Interviewer: The target is a DUF3108 domain-containing protein from Hyphomicrobiales, possibly just one domain of it: MKKLIALTLLAAGLAGPVSAEPMNGKELSGFMSSNGKSMRFSAGSVASFSGGKVTMKHQGSAALTGTYSVSSKGVVTMKLSDGSQHAFRVEKEKKSGSYPYELTYTKGPYRGRSFTFK

The starting design is a 92-residue minibinder: SEEERANKEIVRLLREMFKEPEAGKALRRAGRAIRKAANNKAAIKVLLRAIRKAAKYSKRARRLLKIVENDPELAENALMIFFPIIHRLESQ

Predicted starting complex, target first:
């Protein structure tokens, strides 16, 4: 696409591998099975996902509990004890830093916002 | 760690600011504007502007500004902390 060629200007060792691709369903399911047990967000929230159950603890608030599932299209959906419903995707960031994963909400009160975690 | 301590202080300051008349008004206005922000960087700018405005009326806002205004990572953390708080308040 000729309009994207200006984008290819990034060629110079820009190879900064911008891993902007969200995980597909298989990747996300495996990730949730291993890494989802303890997600620690840079702002101090902690989430755990195990056996279809989720606990979400934001600092300064009571923990929320609920259920989640992982779709074949790479989306986690969850229903929390406060009645809220959320959906999100996950991608691995390759930039340097302490928080190599990024969660982006696609449904719910935080829709369109992204948060980094480890 | 220092980051964990800073995050806890940010939580405390934001929760107290929401209880103050002028600072709380600034933060709630910021919450509405942040939902329209194109990306997190823009959202952080809106939040920082609200904290600066609140600092005219609030010692807690001045303290929060000192923590985040020159630390991009802590400013992003403040945004992440801000969202659950404002969402909870709007649900009441």
């Amino acid at each position: 696409m000729k309009k994207l060629i200006a984008l290819t200007l990034l060629a110079a060792g820009l190879a900064g591998p911008v891993s902007a691709e969200p995980m597909n369903g298989k990747e996300l399911s495996g990730f949730m099975s291993s890494n989802g047990k303890s997600m620690r967000f840079s702002a101090g929230s902690v989430a755990s996902f195990s056996g279809g159950k989720v606990t979400m603890k934001h600092q300064g608030s009571a923990a929320l509990t609920g259920t989640y599932s992982v779709s074949s299209k790479g989306v986690v959906t969850m229903k929390l004890s406060d009645g809220s419903q959320h959906a999100f995707r996950v991608e691995k960031e390759k930039k340097s830093g302490s928080y190599p994963y990024e969660l982006t909400y696609t449904k719910g009160p935080y829709r369109g916002r992204s948060f980094t975690f480890k | 760690s220092e980051e964990e301590r800073a995050n806890k202080e940010i939580v405390r300051l934001l929760r107290e600011m929401f209880k103050e008349p002028e600072a709380g008004k600034a933060l709630r206005r910021a919450g509405r504007a942040i939902r329209k922000a194109a990306n997190n960087k823009a959202a952080i700018k809106v939040l920082l502007r609200a904290i600066r405005k609140a600092a005219k009326y609030s010692k807690r806002a001045r303290r929060l500004l000192k923590i985040v205004e020159n630390d991009p990572e802590l400013a992003e953390n403040a945004l992440m902390i801000f969202f659950p708080i404002i969402h909870r308040l709007e649900s009441q």

Where do they meet?

Designer: The target offers strand residues, including Ser42's neighbour Phe41, Arg113, Ser114 and Phe115, and loops carrying Ser42, Ala43, His58 to Ser61, Pro109 and Tyr110. The binder covers them mainly with helices 1 and 5. Every structure and outcome here comes from computer prediction, with nothing measured. Each step is compared with the reference, the best design so far.

Interviewer: What do N77M and M80L do?

Designer: They are expected to hurt badly. In helix 5, Asn77 hydrogen-bonds to the target's Ser42, including its backbone, while Met80 rests on the target's Ala43 and Phe115. The variant has no reliable pose. Methionine cannot replace the amide's bonds, a plausible cause, though Leu80 may contribute.

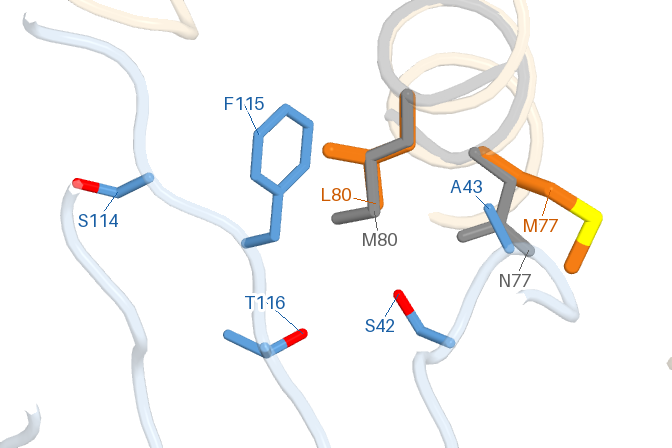
M80L and N77M, laid onto the earlier pose near target Ser42, Ala43 and Phe115, with old side chains gray, new ones orange and target residues blue. In every panel, a dashed line is a polar contact in that particular model; the text follows the consensus of the predictions, so the two can differ.

Interviewer: And V11L with E73H?

Designer: That pair is expected to help, and becomes the reference. Leu11 in helix 1 lies against target Gln59 as valine does, perhaps more snugly given its length. His73 grazes target Ser42, where glutamate has no lasting contact, and binder Arg88 gains a hydrogen bond to target Ser61. The credit cannot be divided.

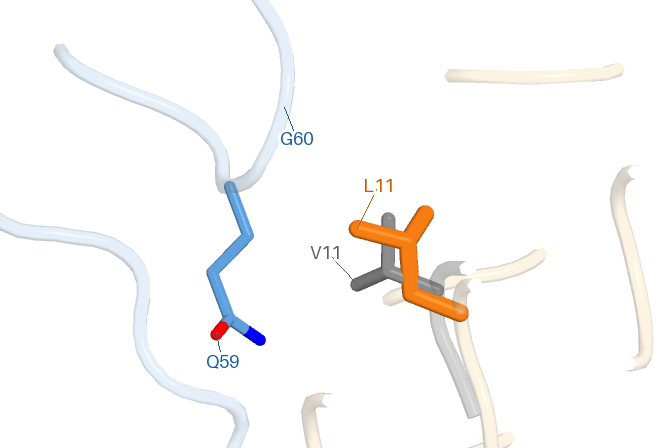
V11L beside target Gln59 and Gly60.

Interviewer: What about F83L?

Designer: It is expected to help greatly, and is kept. In the reference, Phe83 in helix 5 contacts only target Tyr110; leucine also reaches Arg113 and Phe115. The binder's Ala43 settles against target Arg113 too. A compact, branched side chain apparently fits here better than a flat ring.

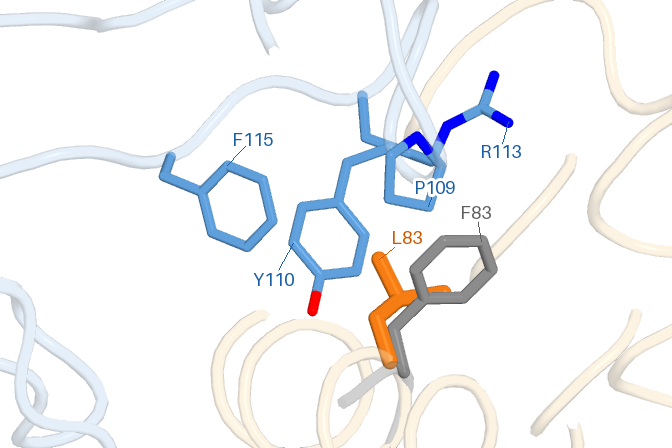
F83L among target Pro109, Tyr110, Arg113 and Phe115.

Interviewer: How do L79F and M80Y fare?

Designer: Together they are expected to hurt severely. Position 79 skims target Arg113 either way. Tyr80 keeps methionine's partners and adds a hydrogen bond to the target's Ser114 backbone, but binder Asn40 and Ala43 lose contacts along Arg113 and Ser114. Adjacent new rings may crowd that strand, though neither can be blamed individually.

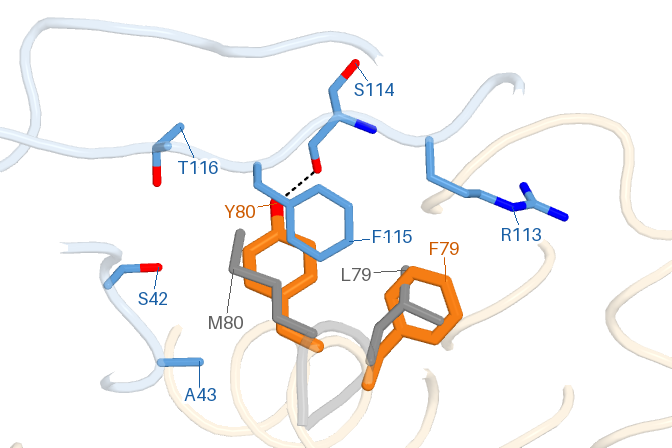
M80Y and L79F near target Ala43, Arg113, Ser114 and Phe115.

Interviewer: N77G with L83M?

Designer: These are expected to hurt a great deal. Gly77 gives up the bonds to target Ser42 and only brushes target Ala43. Met83 holds target Tyr110 but lets go of Arg113 and Phe115. Both losses probably matter, and new packing by binder Asn40 and Met80 does not compensate.

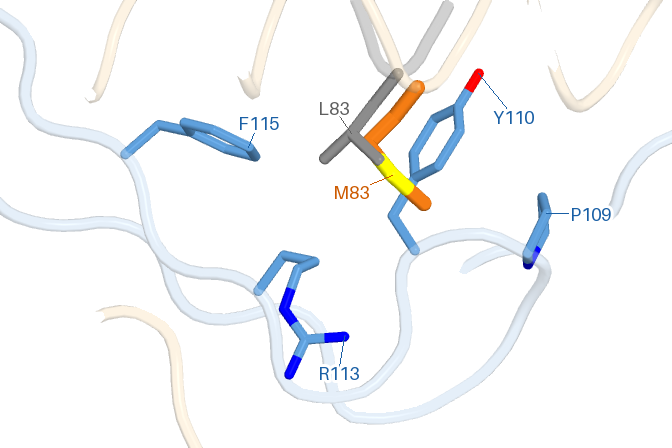
L83M with target Tyr110, Arg113 and Phe115.

Interviewer: What happens with E3V and A38S?

Designer: They are expected to hurt heavily, and the binder shifts. Glu3 in helix 1 hydrogen-bonds to target Tyr99, whereas Val3 ends up against Gln59. Binder Asn7 trades the target's Ser42 backbone for that of Gln59, and loop residue Ser38 loses alanine's faint touch on target Arg113. Glu3 may hold helix 1 in register, although its mutation is not isolated.

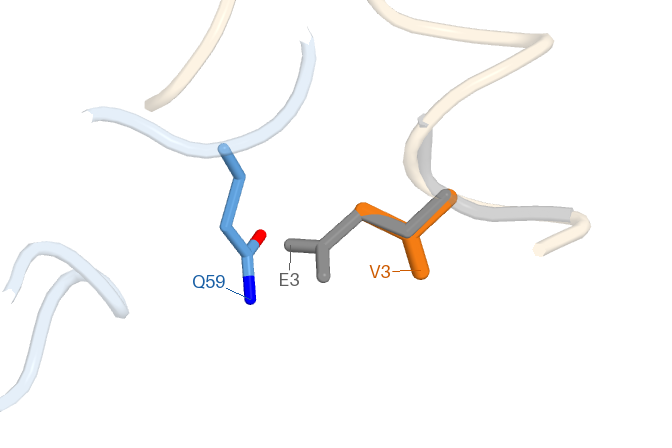
E3V near target Gln59, with the old binder laid onto the new pose.

Interviewer: Suppose A38S comes with N77K and P84R?

Designer: The combination is expected to hurt badly, leaving no trustworthy pose. It replaces Asn77 at target Ser42 and Pro84 at target His58 with long, positively charged side chains. These may suit such close packing poorly, but without a pose that remains a guess, and Ser38 could share the blame.

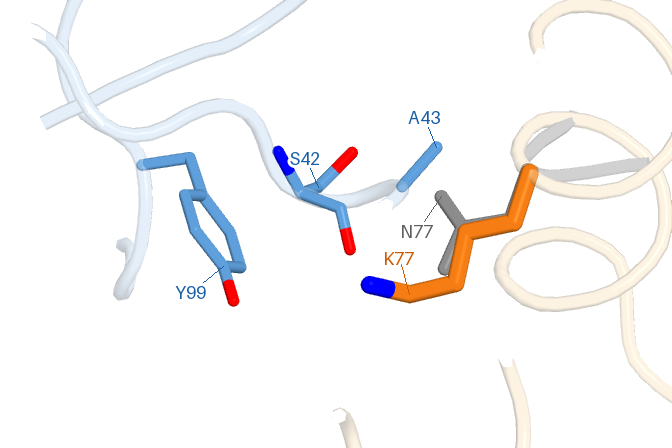
N77K, laid onto the earlier pose near target Ser42, Ala43 and Tyr99.

Interviewer: And P84I with S91L?

Designer: Both carry forward, since together they are expected to help. Ile84 keeps proline's contact with target His58 and adds Tyr110. Leu91 reaches target Asp82, where serine has no stable partner, although binder Leu83 loses target Phe115. The added hydrophobic surface may explain the gain, and removing proline could also steady helix 5.

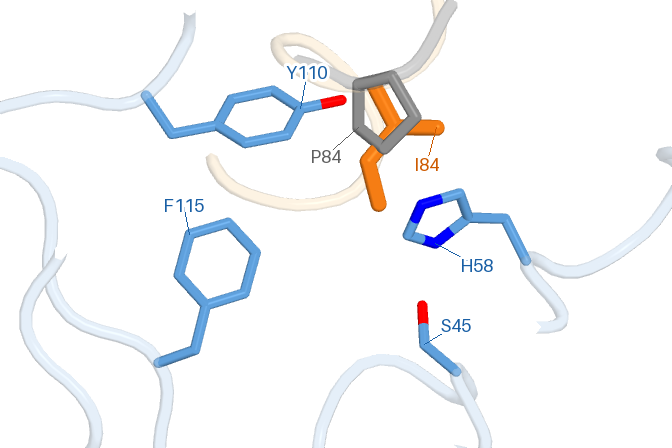
P84I among target Ser45, His58, Tyr110 and Phe115.

Interviewer: What do R15N and N39D change?

Designer: They are expected to make little difference, so the reference stays. Arg15 in helix 1 hydrogen-bonds to the target's Gly60 backbone and Ser61; the shorter asparagine loses both. Loop position 39 only grazes target Arg113, even as aspartate. Binder His87 gains a bond to target Asp82, which may offset the loss, or Arg15 may simply be dispensable.

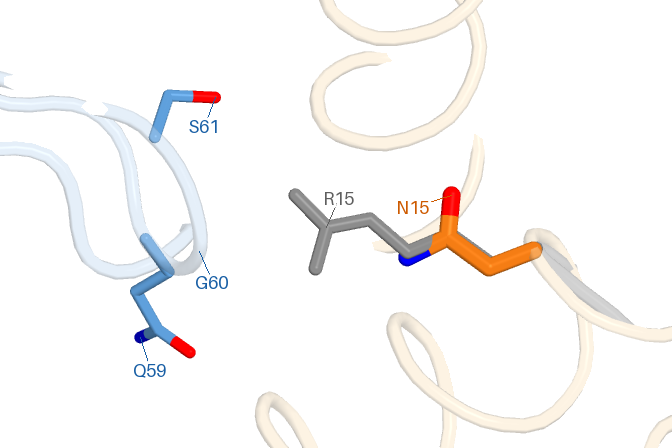
R15N beside target Gln59, Gly60 and Ser61.

Interviewer: Then R15L with A37I?

Designer: This pair is expected to hurt. Leu15 loses the same contacts as Asn15, so that alone is an unlikely explanation. Ile37 retains its backbone bond to target Arg113, but nearby binder Asn40 loses its bond to the target's Ser114 backbone. A bulkier residue may disturb this binder loop.

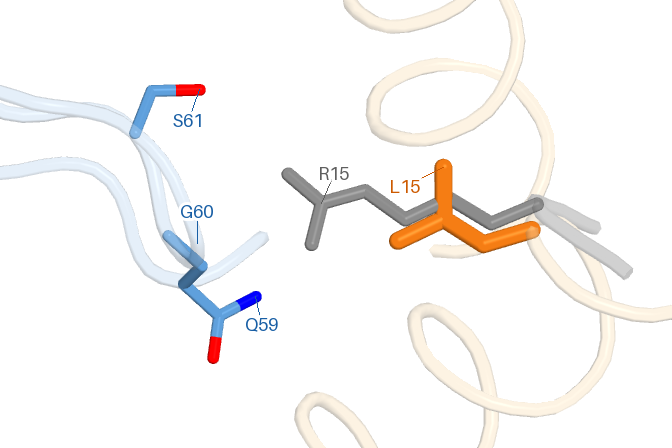
R15L beside target Gln59, Gly60 and Ser61.

Interviewer: How about L11A and M80K?

Designer: They are expected to hurt substantially. Ala11 scarcely reaches target Gln59. Lys80 still lies on target Ala43 and Phe115, but puts a charge on that nonpolar patch, which is probably costly. Binder Asn40 again loses its Ser114 bond, and a new salt bridge from binder Arg88 to target Asp82 does not make up the difference.

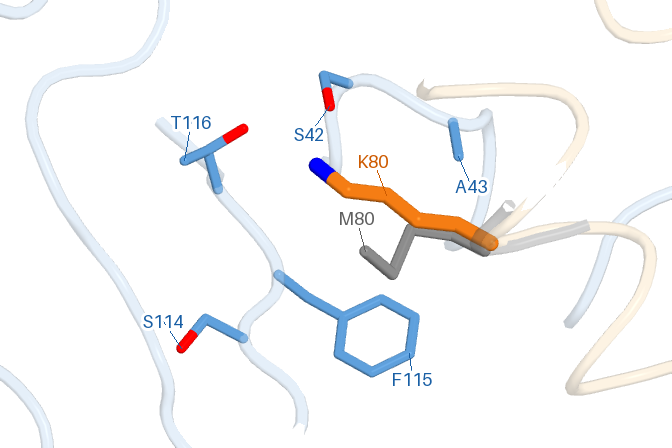
M80K near target Ala43, Ser114 and Phe115.

Interviewer: And A43G in the binder, with N77D?

Designer: That is expected to hurt sharply. Asp77 keeps asparagine's packing and a hydrogen bond to target Ser42, but loses the backbone bond, presumably because a carboxylate cannot donate to a carbonyl. Gly43 drops a slight contact with target Arg113 and might loosen helix 3. Binder His73 also leaves target Tyr99.

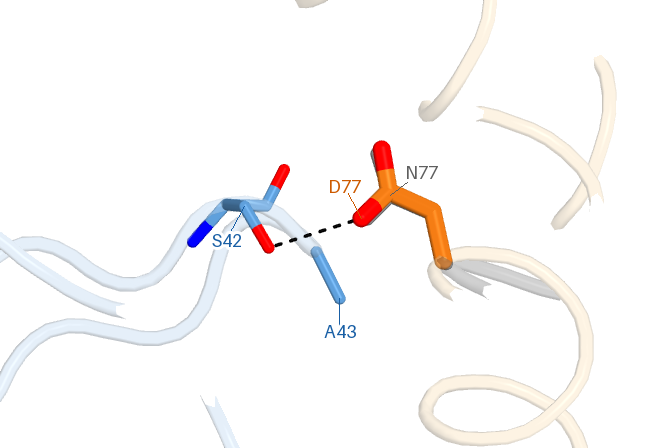
N77D facing target Ser42 and Ala43.

Interviewer: What of L11H, M80H and I81Y?

Designer: The set is expected to hurt. His11 stays on target Gln59, His80 gains target Phe41 but loses Ser114, and Tyr81 bonds to the target's Gln59 backbone, which isoleucine cannot. Meanwhile binder Arg15 loses target Gly60, Ile84 loses target Tyr110, and Glu76 approaches the like-charged target Glu102. These mixed changes point to no single cause.

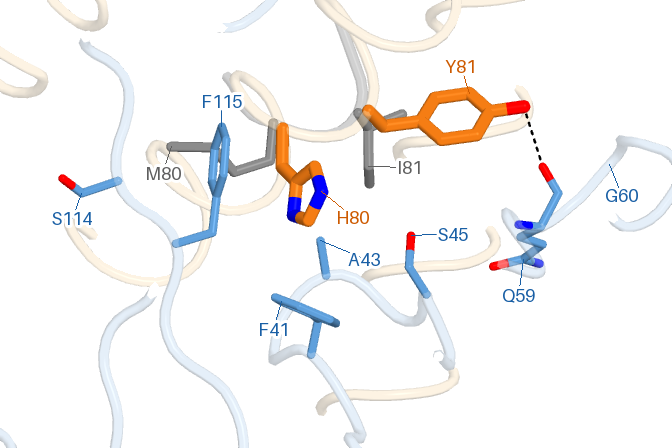
M80H and I81Y near target Phe41, Ala43, Gln59 and Phe115.

Interviewer: How do K8R, M80Y and R88Q fare?

Designer: They are expected to help, giving a new reference. Tyr80 keeps target Ala43 and Phe115, adds Phe41, Tyr105 and Tyr110, and hydrogen-bonds to Tyr105. Gln88 bonds to target Ser61, which arginine only skims in the preceding reference, while position 8 stays marginal. Binder Glu76 and Leu79 gain target Phe115, though Glu76 nears target Glu102 and Ile84 loses Tyr110. Tyr80 looks like the main contributor, but is not isolated. Its different fate beside Phe79 suggests that its surroundings matter.

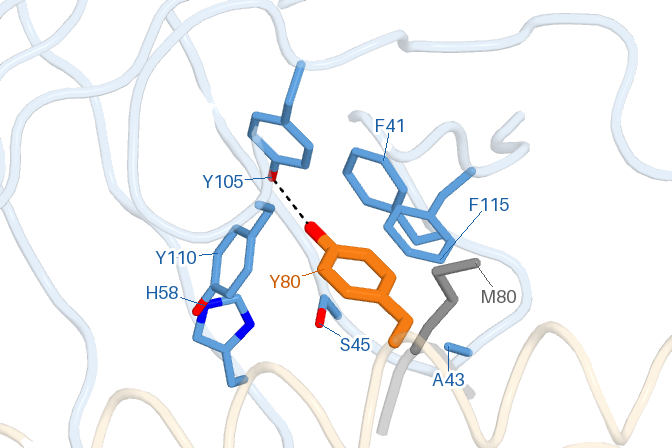
M80Y among target Phe41, Ala43, Tyr105, Tyr110 and Phe115.

Interviewer: What about N7Q, A37T and H87F?

Designer: They are expected to hurt considerably. Phe87 still sits on target Pro109 and Tyr110 but cannot make histidine's bond to Asp82. Gln7 keeps the bond to the target's Ser42 backbone yet loses Ala43, and binder Glu3 leaves target Tyr99. Thr37 adds a bond to target Arg113, apparently too little to offset these losses.

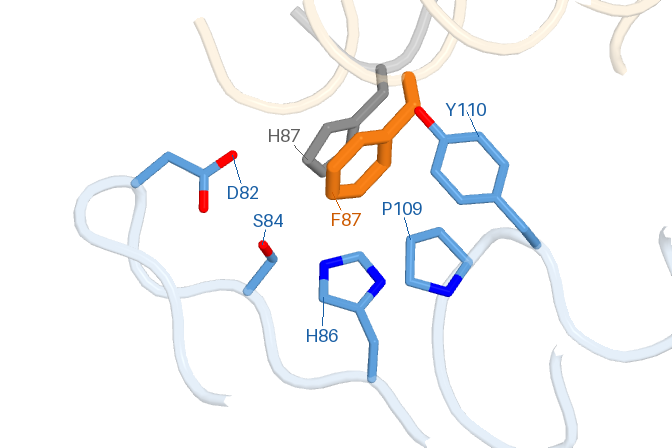
H87F near target Asp82, Pro109 and Tyr110.

Interviewer: And N39S?

Designer: It is expected to be about neutral, and is not kept. Serine, like asparagine, only brushes target Arg113, so this loop position probably contributes little. Binder Asn40 gains a hydrogen bond to Arg113 without evident benefit.

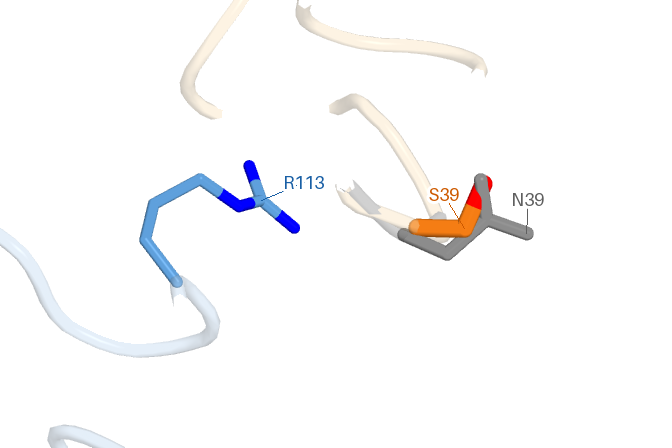
N39S beside target Arg113.

Interviewer: Which design comes out best?

Designer: The one carrying K8R, V11L, E73H, M80Y, F83L, P84I, R88Q and S91L. It is predicted to be far better than the start, with a confidently modelled interface: SEEERANREILRLLREMFKEPEAGKALRRAGRAIRKAANNKAAIKVLLRAIRKAAKYSKRARRLLKIVENDPHLAENALYIFLIIIHQLELQ

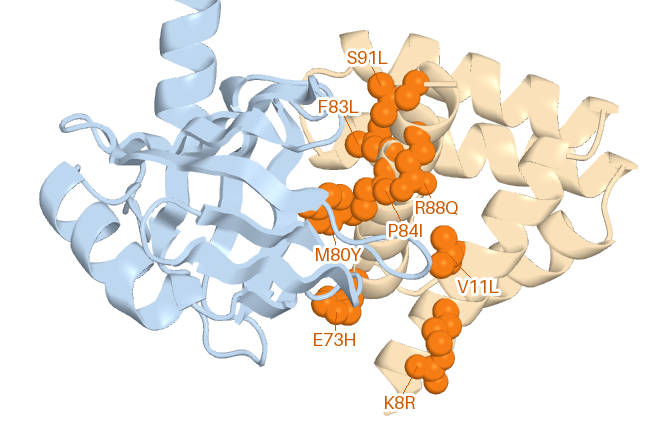
The final complex, target pale blue and binder pale orange, with side chains that differ from the start as orange spheres.

Interviewer: So what does this target want from a binder?

Designer: The predictions favor a helix 5 that pairs precise polar contacts with hydrophobic packing. Asparagine at 77 bonds to target Ser42, and every variant replacing it fares far worse, though always with other mutations. Leucine at 83, against target Tyr110 and Arg113, is the clearest individual gain. Tyrosine at 80 suits the target's aromatic patch when leucine stays at 79. Isoleucine at 84 and leucine at 91 extend the packing, while histidine at 87 and glutamine at 88 bond to target Asp82 and Ser61.

Elsewhere, the predictions favor Glu3 at target Tyr99, Asn7 at the target's Ser42 backbone, Leu11 on target Gln59, and small residues at 37 and 38, with Asn40 meeting the target's Ser114 backbone. Position 39 looks tolerant, and 15 may be too. They argue against charges at 77, 80 or 84, adjacent rings at 79 and 80, and gaining new contacts at the expense of those with target Ser42 and Tyr99.